Designing a minibinder against a PIN domain-containing protein

The target is a PIN domain-containing protein: MSRFTVVFDACCLYPAPLRDFLMELTTAELFRAKWTWAIHEEWTRNLLHNRPDLTREAVKRTCALMNRAAPDCLVEGYEHLIPVVELPDADDRHVLAAAIHARADAIVTFNLKDFPAAELGKFNVEAIHPDDFISYQFDLHEPAVVIAAQRCLHISAESTQRERRKAPGQNGESAQPFR

The starting binder is: MILDKMLEFLETFFKNGFKLRVVLKFFIKILDKDEFTDLAERFKKIYDDDDIDNEELFEKVKELLKKYK

Co-folded model of the target and the binder:
Amino acid sequence: MSRFTVVFDACCLYPAPLRDFLMELTTAELFRAKWTWAIHEEWTRNLLHNRPDLTREAVKRTCALMNRAAPDCLVEGYEHLIPVVELPDADDRHVLAAAIHARADAIVTFNLKDFPAAELGKFNVEAIHPDDFISYQFDLHEPAVVIAAQRCLHISAESTQRERRKAPGQNGESAQPFR
Amino acid sequence: MILDKMLEFLETFFKNGFKLRVVLKFFIKILDKDEFTDLAERFKKIYDDDDIDNEELFEKVKELLKKYK
Repeated sequence: MSRFTVVFDACCLYPAPLRDFLMELTTAELFRAKWTWAIHEEWTRNLLHNRPDLTREAVKRTCALMNRAAPDCLVEGYEHLIPVVELPDADDRHVLAAAIHARADAIVTFNLKDFPAAELGKFNVEAIHPDDFISYQFDLHEPAVVIAAQRCLHISAESTQRERRKAPGQNGESAQPFR
Repeated sequence: MILDKMLEFLETFFKNGFKLRVVLKFFIKILDKDEFTDLAERFKKIYDDDDIDNEELFEKVKELLKKYK
């Protein structure tokens, strides 16, 4: 396994700008991103609750696009590990179980206290705050991270020399799923 | 447009407890080659100021983004 493998916790996928940025970084192939249908269910349920203007169909389409953009992202078959792990919140165990099953190096999450190092260390997994994760990527791969940020902000490399030609997705085939 | 997207990005990262110096660093890199050279220089001054905390950084960058819209 030559690339760093991470599981994105639902809290990192809930905010659209962060989700879009993490997906741009993922498509740049700087690391292997992993998640589960349970993780998708958690962030999308919260999003629909807080944004009633969004439809279930639109959210499902977003999940499908994320899965297509990140090959091998879906972790399945981890549920037997849930009883093996202990965490402060039993409802977080599925995330660690998935990380163990996928042989992930880290869980990226805002909720570091919910993933204590003493428990994760038993399985050679660490919890990393998204800020530290992005800082790490920037330190190692600065040009790629800048390009990913430009894509997330809808800035072409050519905007300094000429006007932006067209909105993304001009004939539907060139549009990025997260633009 | 670009500045609106940067403001949304900044606000999201701030609300989620990010250290905004990383966000500011790539904003500077993005703007340095563009019609926003003056803004990039102002961001760099904020970035280089070791004495400001994350809340002050957020407010200064937010106000500059609004000013240049």

All structures and binding effects here are computed rather than measured, and they may be mistaken.

Q: Would F18M, in the binder's loop, be predicted to mature affinity?

A: Yes, predicted affinity improves. F18 lies against the target's L18, F110, P130, D131 and I134, and methionine keeps all but I134. The improvement suggests that a flexible, greasy chain settles into this mostly nonpolar patch more comfortably than a rigid ring. This variant becomes the incumbent, the design that the next step builds on and is compared with.

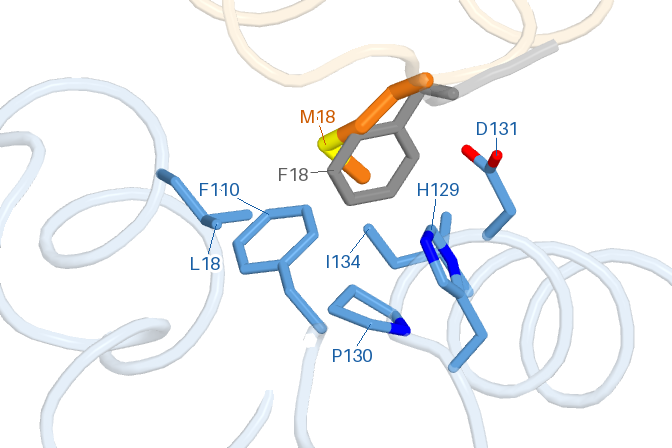
F18M beside target L18, F110, P130, D131 and I134, with the old side chain gray, the new one orange and target residues blue. In every panel, a dashed line is a polar contact in that particular model; some don't hold up in repeat predictions, and the text doesn't count them.

Q: Is K5T, in the binder's first helix, expected to be beneficial, detrimental or neutral?

A: Neutral. K5 touches the target's L153 and S156, while the shorter threonine keeps only L153 and the binder shifts its position. Lysine's length and charge seem dispensable here. The incumbent stays.

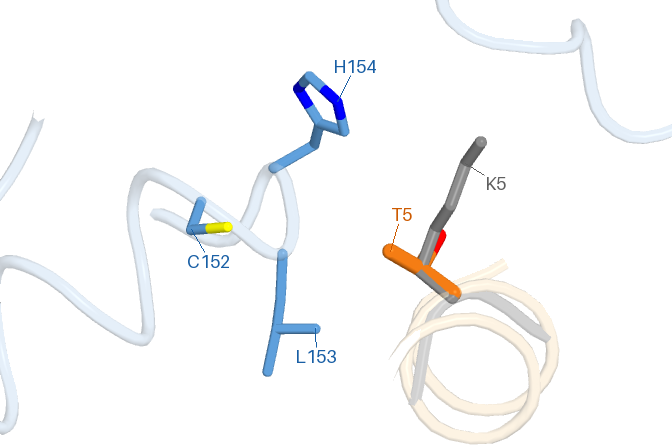
K5T near target C152, L153 and H154, with the old binder laid onto the new pose.

Q: Is modelled binding preserved with F13Y, also in the first helix?

A: No, it is reduced. F13 rests on the target's L18 and I134, but tyrosine reaches only L18. The added hydroxyl is probably unwelcome among these nonpolar side chains, and the swap is dropped.

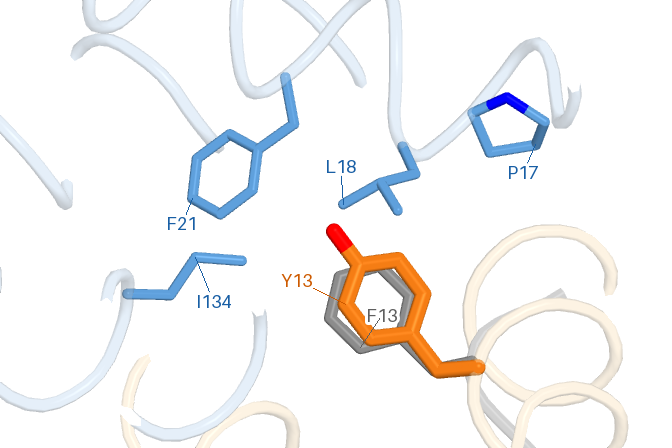
F13Y among target P17, L18, F21 and I134.

Q: Do T12V, G17N and M18K together improve the predicted fit to the target?

A: No, predicted binding becomes far worse. In the incumbent, first-helix T12 sits on the target's P17, loop residue G17 grazes D131, and M18 occupies the nonpolar patch. The variant has no reliable placement, so its contacts cannot be read. A charge in that patch is a plausible culprit, but the swaps come together and none can be singled out. All are discarded.

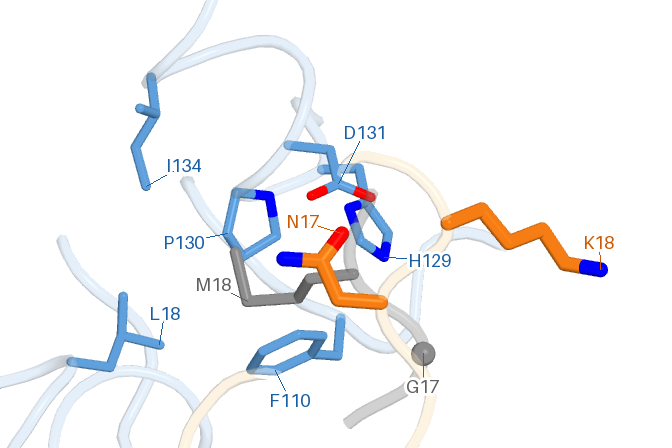
M18K and G17N near target L18, F110, P130 and D131, with the variant laid onto the earlier design's pose.

Q: How should K19F, in the loop, be rated for predicted binding?

A: Very harmful, most likely. K19 touches the target's D131, hydrogen-bonds to it through the backbone and forms a salt bridge with D132. Phenylalanine keeps the D131 interactions but cannot make the salt bridge, and binder F9 also loses target F21. This acidic spot appears to prefer a positive charge to an aromatic ring. Lysine stays.

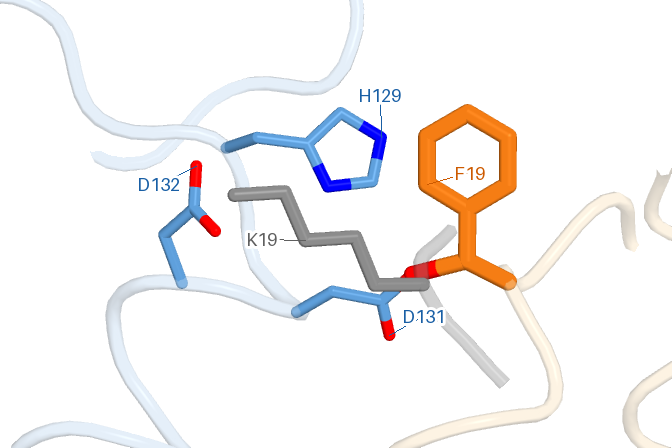
K19F beside target H129, D131 and D132.

Q: Would M18V count as affinity-maturing in the predictions?

A: No, it sharply erodes predicted affinity. Methionine spans the target's L18, F110, P130 and D131, whereas the valine variant finds no dependable docking position. Being hydrophobic is evidently not enough, and a short, branched side chain may lack the reach. The incumbent keeps M18.

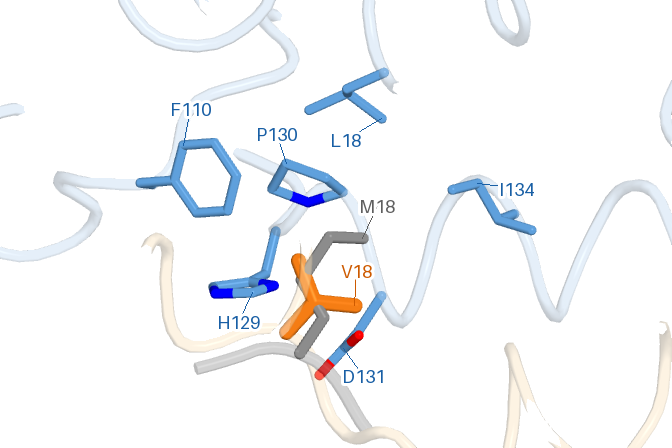
M18V with target L18, F110, P130 and D131.

Q: Which predicted label suits I2E, M6L and M18F together: beneficial, detrimental or neutral?

A: Detrimental, by a wide margin. In the first helix, I2 has no lasting contact and glutamate only brushes the target's A157, while leucine at position 6 rests on L153 as methionine does. F18 regains target I134 as binder F13 loses it. Along the second helix, V22 picks up target D131 and S135, and K29 picks up F138.

Those added contacts do not explain the decline. Undoing the first step probably contributes, but the blame cannot be divided, and none of these swaps is kept.

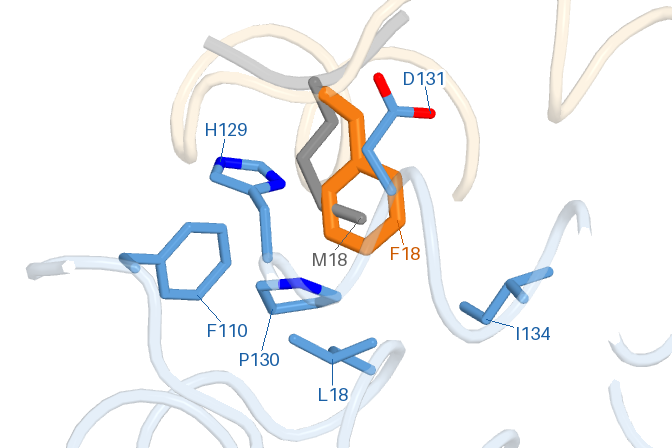
M18F against target L18, F110, P130, D131 and I134.

Q: Does predicted binding survive the combination of K19Y, F27Y and K33R?

A: No, it is greatly reduced. Beforehand, K19 engages the target's D131 and D132, and in the second helix F27 leans on L153 while K33 has no regular partner. Afterwards, the binder cannot be placed with confidence. Trading lysine for a ring echoes K19F, although the other swaps could matter too. The incumbent stands.

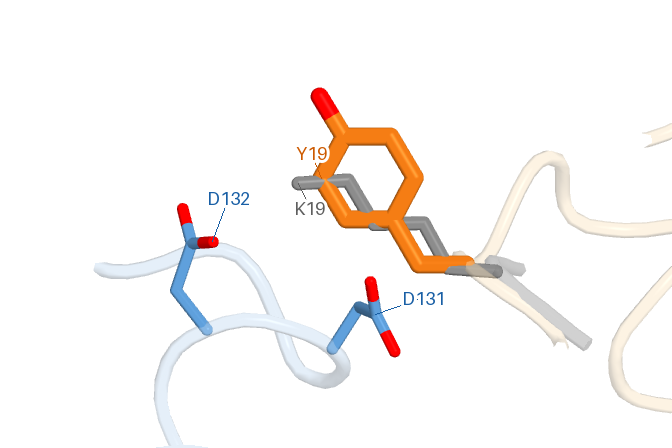
K19Y next to target D131 and D132.

Q: Do M1V, N16I and M18L improve complementarity in the modelled complex?

A: No, predicted binding worsens. The binder's first residue gives up a faint touch on target A157, and position 16, ending the first helix, moves from F110 to P15. Leucine at position 18 retains only F110 from methionine's patch. Elsewhere, binder F13 trades I134 for P17 and F21, F9 loses F21, and I30 loses A149. A poorly seated loop could explain this, but no swap is isolated, and the set is dropped.

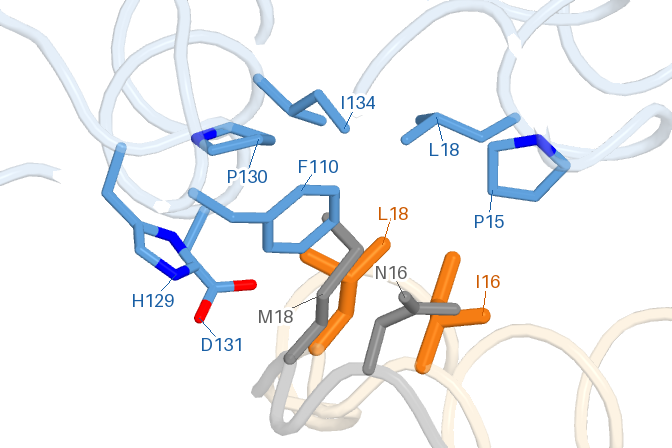
M18L and N16I near target P15, L18, F110, P130 and D131.

Q: What rating does F9M, in the first helix, earn for predicted binding?

A: Beneficial, most likely. F9 presses on the target's F21 and L153, whereas methionine only skims P17, F21, C152 and L153. Binder I2 gains target H154, and F13 loses I134. These contacts do not readily account for the gain, though a pliable side chain may let the helix settle better. F9M joins the incumbent.

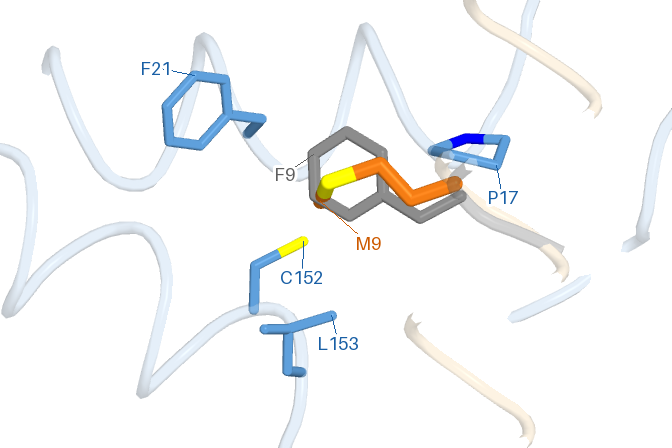
F9M among target P17, F21, C152 and L153.

Q: Is G17Y expected to mature affinity?

A: No, expected affinity falls steeply. G17 makes only glancing contact with the target's D131, yet with tyrosine there the complex has no trustworthy arrangement. Glycine permits backbone angles that other residues resist and takes little room, and either property could matter in this loop. That would also fit the earlier combination containing G17N. Glycine stays.

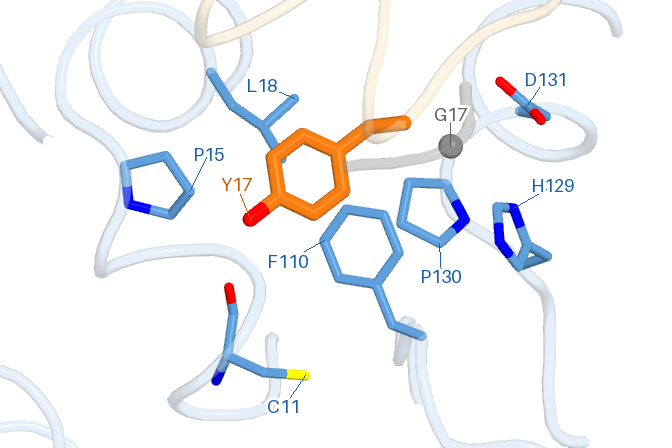
G17Y near target F110, H129, P130 and D131, with the variant laid onto the earlier design's pose.

Q: Choose a label for the predicted effect of I30V, in the second helix: beneficial, detrimental or neutral.

A: Beneficial. I30 lies on the target's A149 and Q150, and valine keeps both while adding L153. Since a smaller side chain gains a neighbor, trimming it may let the helices nestle closer. I30V is carried forward alongside F18M and F9M.

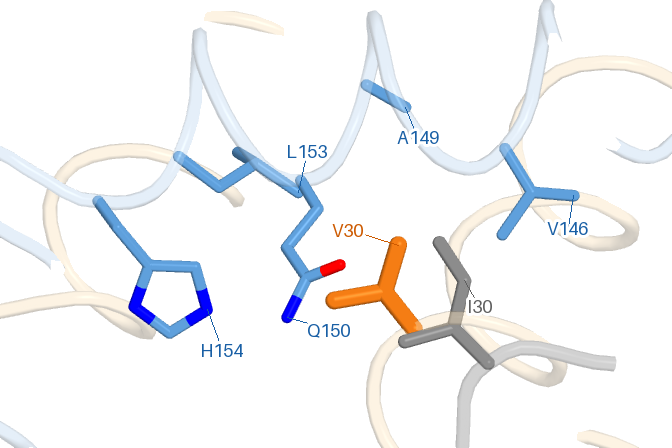
I30V facing target V146, A149, Q150, L153 and H154.

Q: Does the M6R variant preserve binding in the predictions?

A: No, predicted binding is much reduced. Arginine touches the target's L153 just as M6 does, but the binder shifts. Its V30 loses L153, while M9 settles on L153, K33 meets Q150 and D34 hydrogen-bonds to Q150. The new contacts do not compensate, perhaps because a bulky charged group is costly beside this leucine. The swap is rejected.

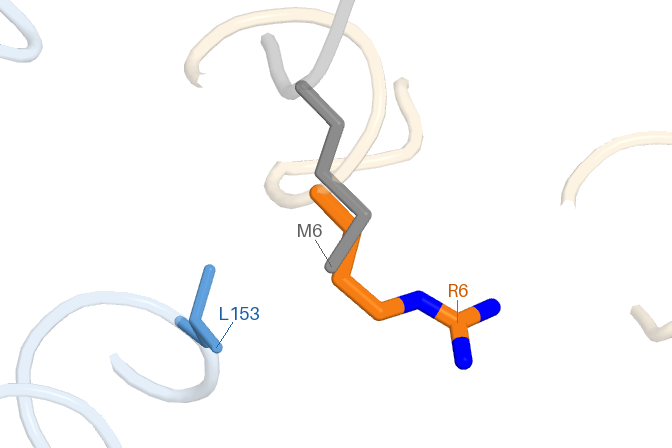
M6R beside target L153.

Q: Does M18E give a better modelled fit at the interface?

A: No, predicted binding worsens severely. Methionine's hold on the target's L18, F110, P130 and D131 gives way to an uncertain placement. Glutamate has similar length, but it would presumably bring a negative charge against nonpolar groups and close to acidic D131. Methionine remains.

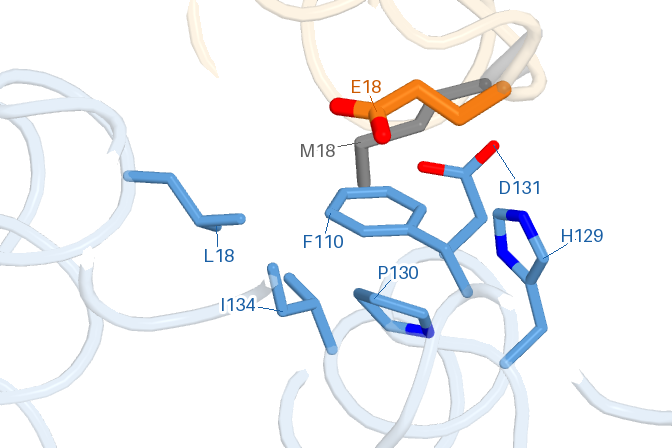
M18E with target L18, F110, P130 and D131.

Q: How does N16R rate as a change to predicted binding?

A: Neutral, most likely. N16 touches the target's F110, and arginine extends to P15 as well. Binder M9 also firms up against P17, and D34 gains a hydrogen bond to Q150. The extra contacts bring no clear benefit, so the incumbent keeps asparagine.

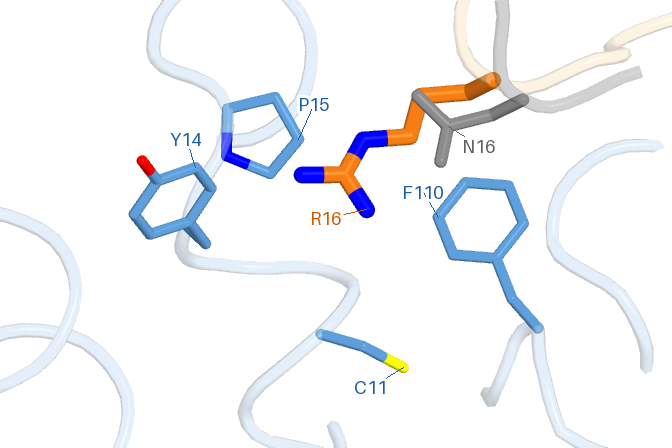
N16R near target C11, Y14, P15 and F110.

Q: Would M18N be considered affinity-maturing, going by the predictions?

A: No, predicted affinity erodes heavily. Asparagine keeps the target's F110 and D131, even hydrogen-bonding to D131, but gives up L18 and P130. Binder E8 loses target P17, while M9, F13 and N16 gain L153, P17 and P15, respectively. A hydrogen bond apparently cannot replace methionine's nonpolar coverage, and the swap is dropped.

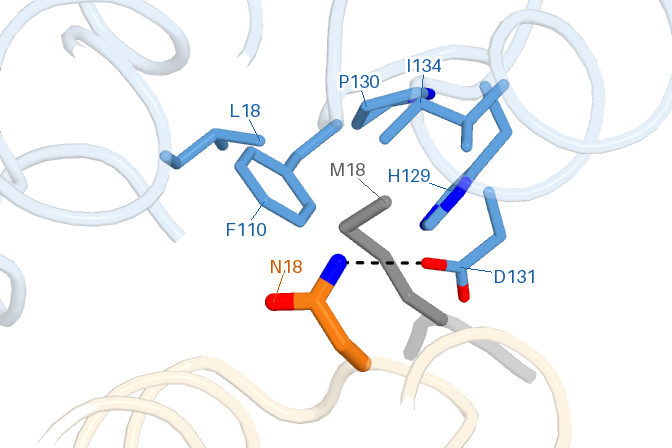
M18N beside target L18, F110, P130 and D131.

Q: Should K5M be labelled beneficial, detrimental or neutral for predicted binding?

A: Neutral. K5 rests on the target's L153, methionine adds H154, and binder E8 gains a salt bridge with target R179. Together with K5T, this suggests that position 5 accepts quite different side chains. The incumbent is unchanged.

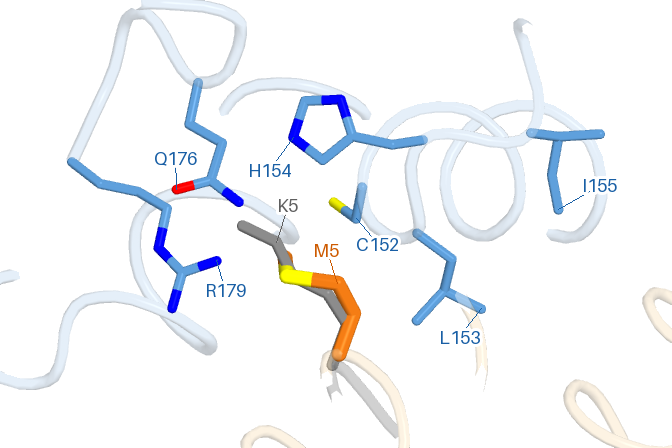
K5M near target L153, H154 and R179.

Q: Is predicted binding preserved when I2L, K5N and F26I come together?

A: Preserved and improved. Where I2 only grazes the target's L153, leucine lies against L153 and H154. N5 keeps lysine's contact with L153, hydrogen-bonds to its backbone and reaches A157. In the second helix, I26 holds on to the target's F21 and F138 while exchanging A149 for V145. Binder M9 now sits firmly on P17 and F21, and V22 gains I134. Closer packing and the new hydrogen bond may both help, but the credit belongs to the group, which is kept.

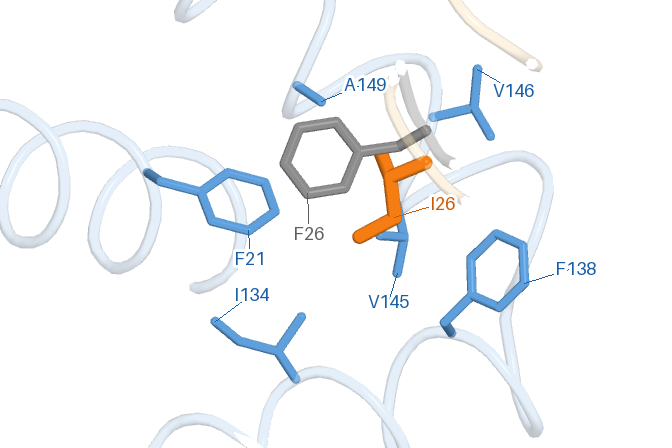
F26I among target F21, F138, V145 and A149.

That incumbent is the best design overall. It carries I2L, K5N, F9M, F18M, F26I and I30V, has a confidently modelled interface, and is predicted to bind far better than the starting binder.

Its sequence is: MLLDNMLEMLETFFKNGMKLRVVLKIFIKVLDKDEFTDLAERFKKIYDDDDIDNEELFEKVKELLKKYK

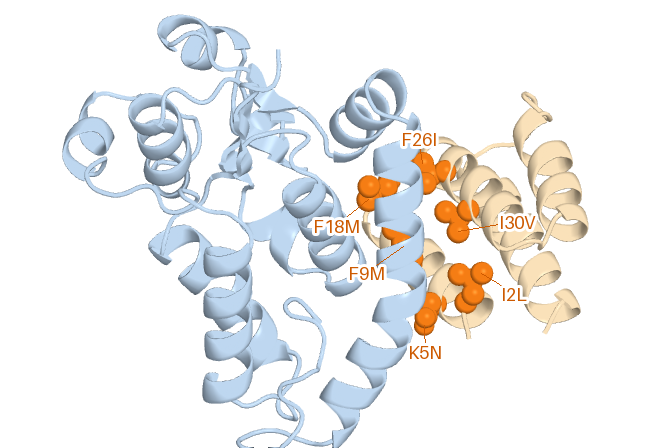
The whole final complex, with the target pale blue, the binder pale orange and side chains that differ from the start as orange spheres.

So what does this target want? The predictions favor a binder loop with glycine at 17, methionine at 18 and lysine at 19. Position 18 appears to need a long, flexible, nonpolar side chain over the target's L18, F110 and P130. Valine, glutamate and asparagine fare much worse there, and phenylalanine also trails methionine. K19 holds target D131 and seems to suit the acidic surroundings, although its salt bridge to D132 is not seen in the final model.

Along the helices, the predictions favor nonpolar side chains of moderate size: binder M9 on the target's P17 and F21, M6 on L153, and V30 on A149 and Q150. F13 suits target L18 better than tyrosine does. Binder L2 and N5 around target L153, and I26 on F21, F138 and V145, are supported only as a set. The final model also pairs binder K29 with target E142, and D34 with Q150 and H154, though no step tests those binder positions.

Binder positions 5 and 16 tolerate the single swaps tried. The predictions argue against tyrosine at 13 or 17, arginine at 6, an aromatic ring at 19, and short or polar side chains at 18. They also warn against judging a design by added contacts, since neutral and harmful swaps often bring those too.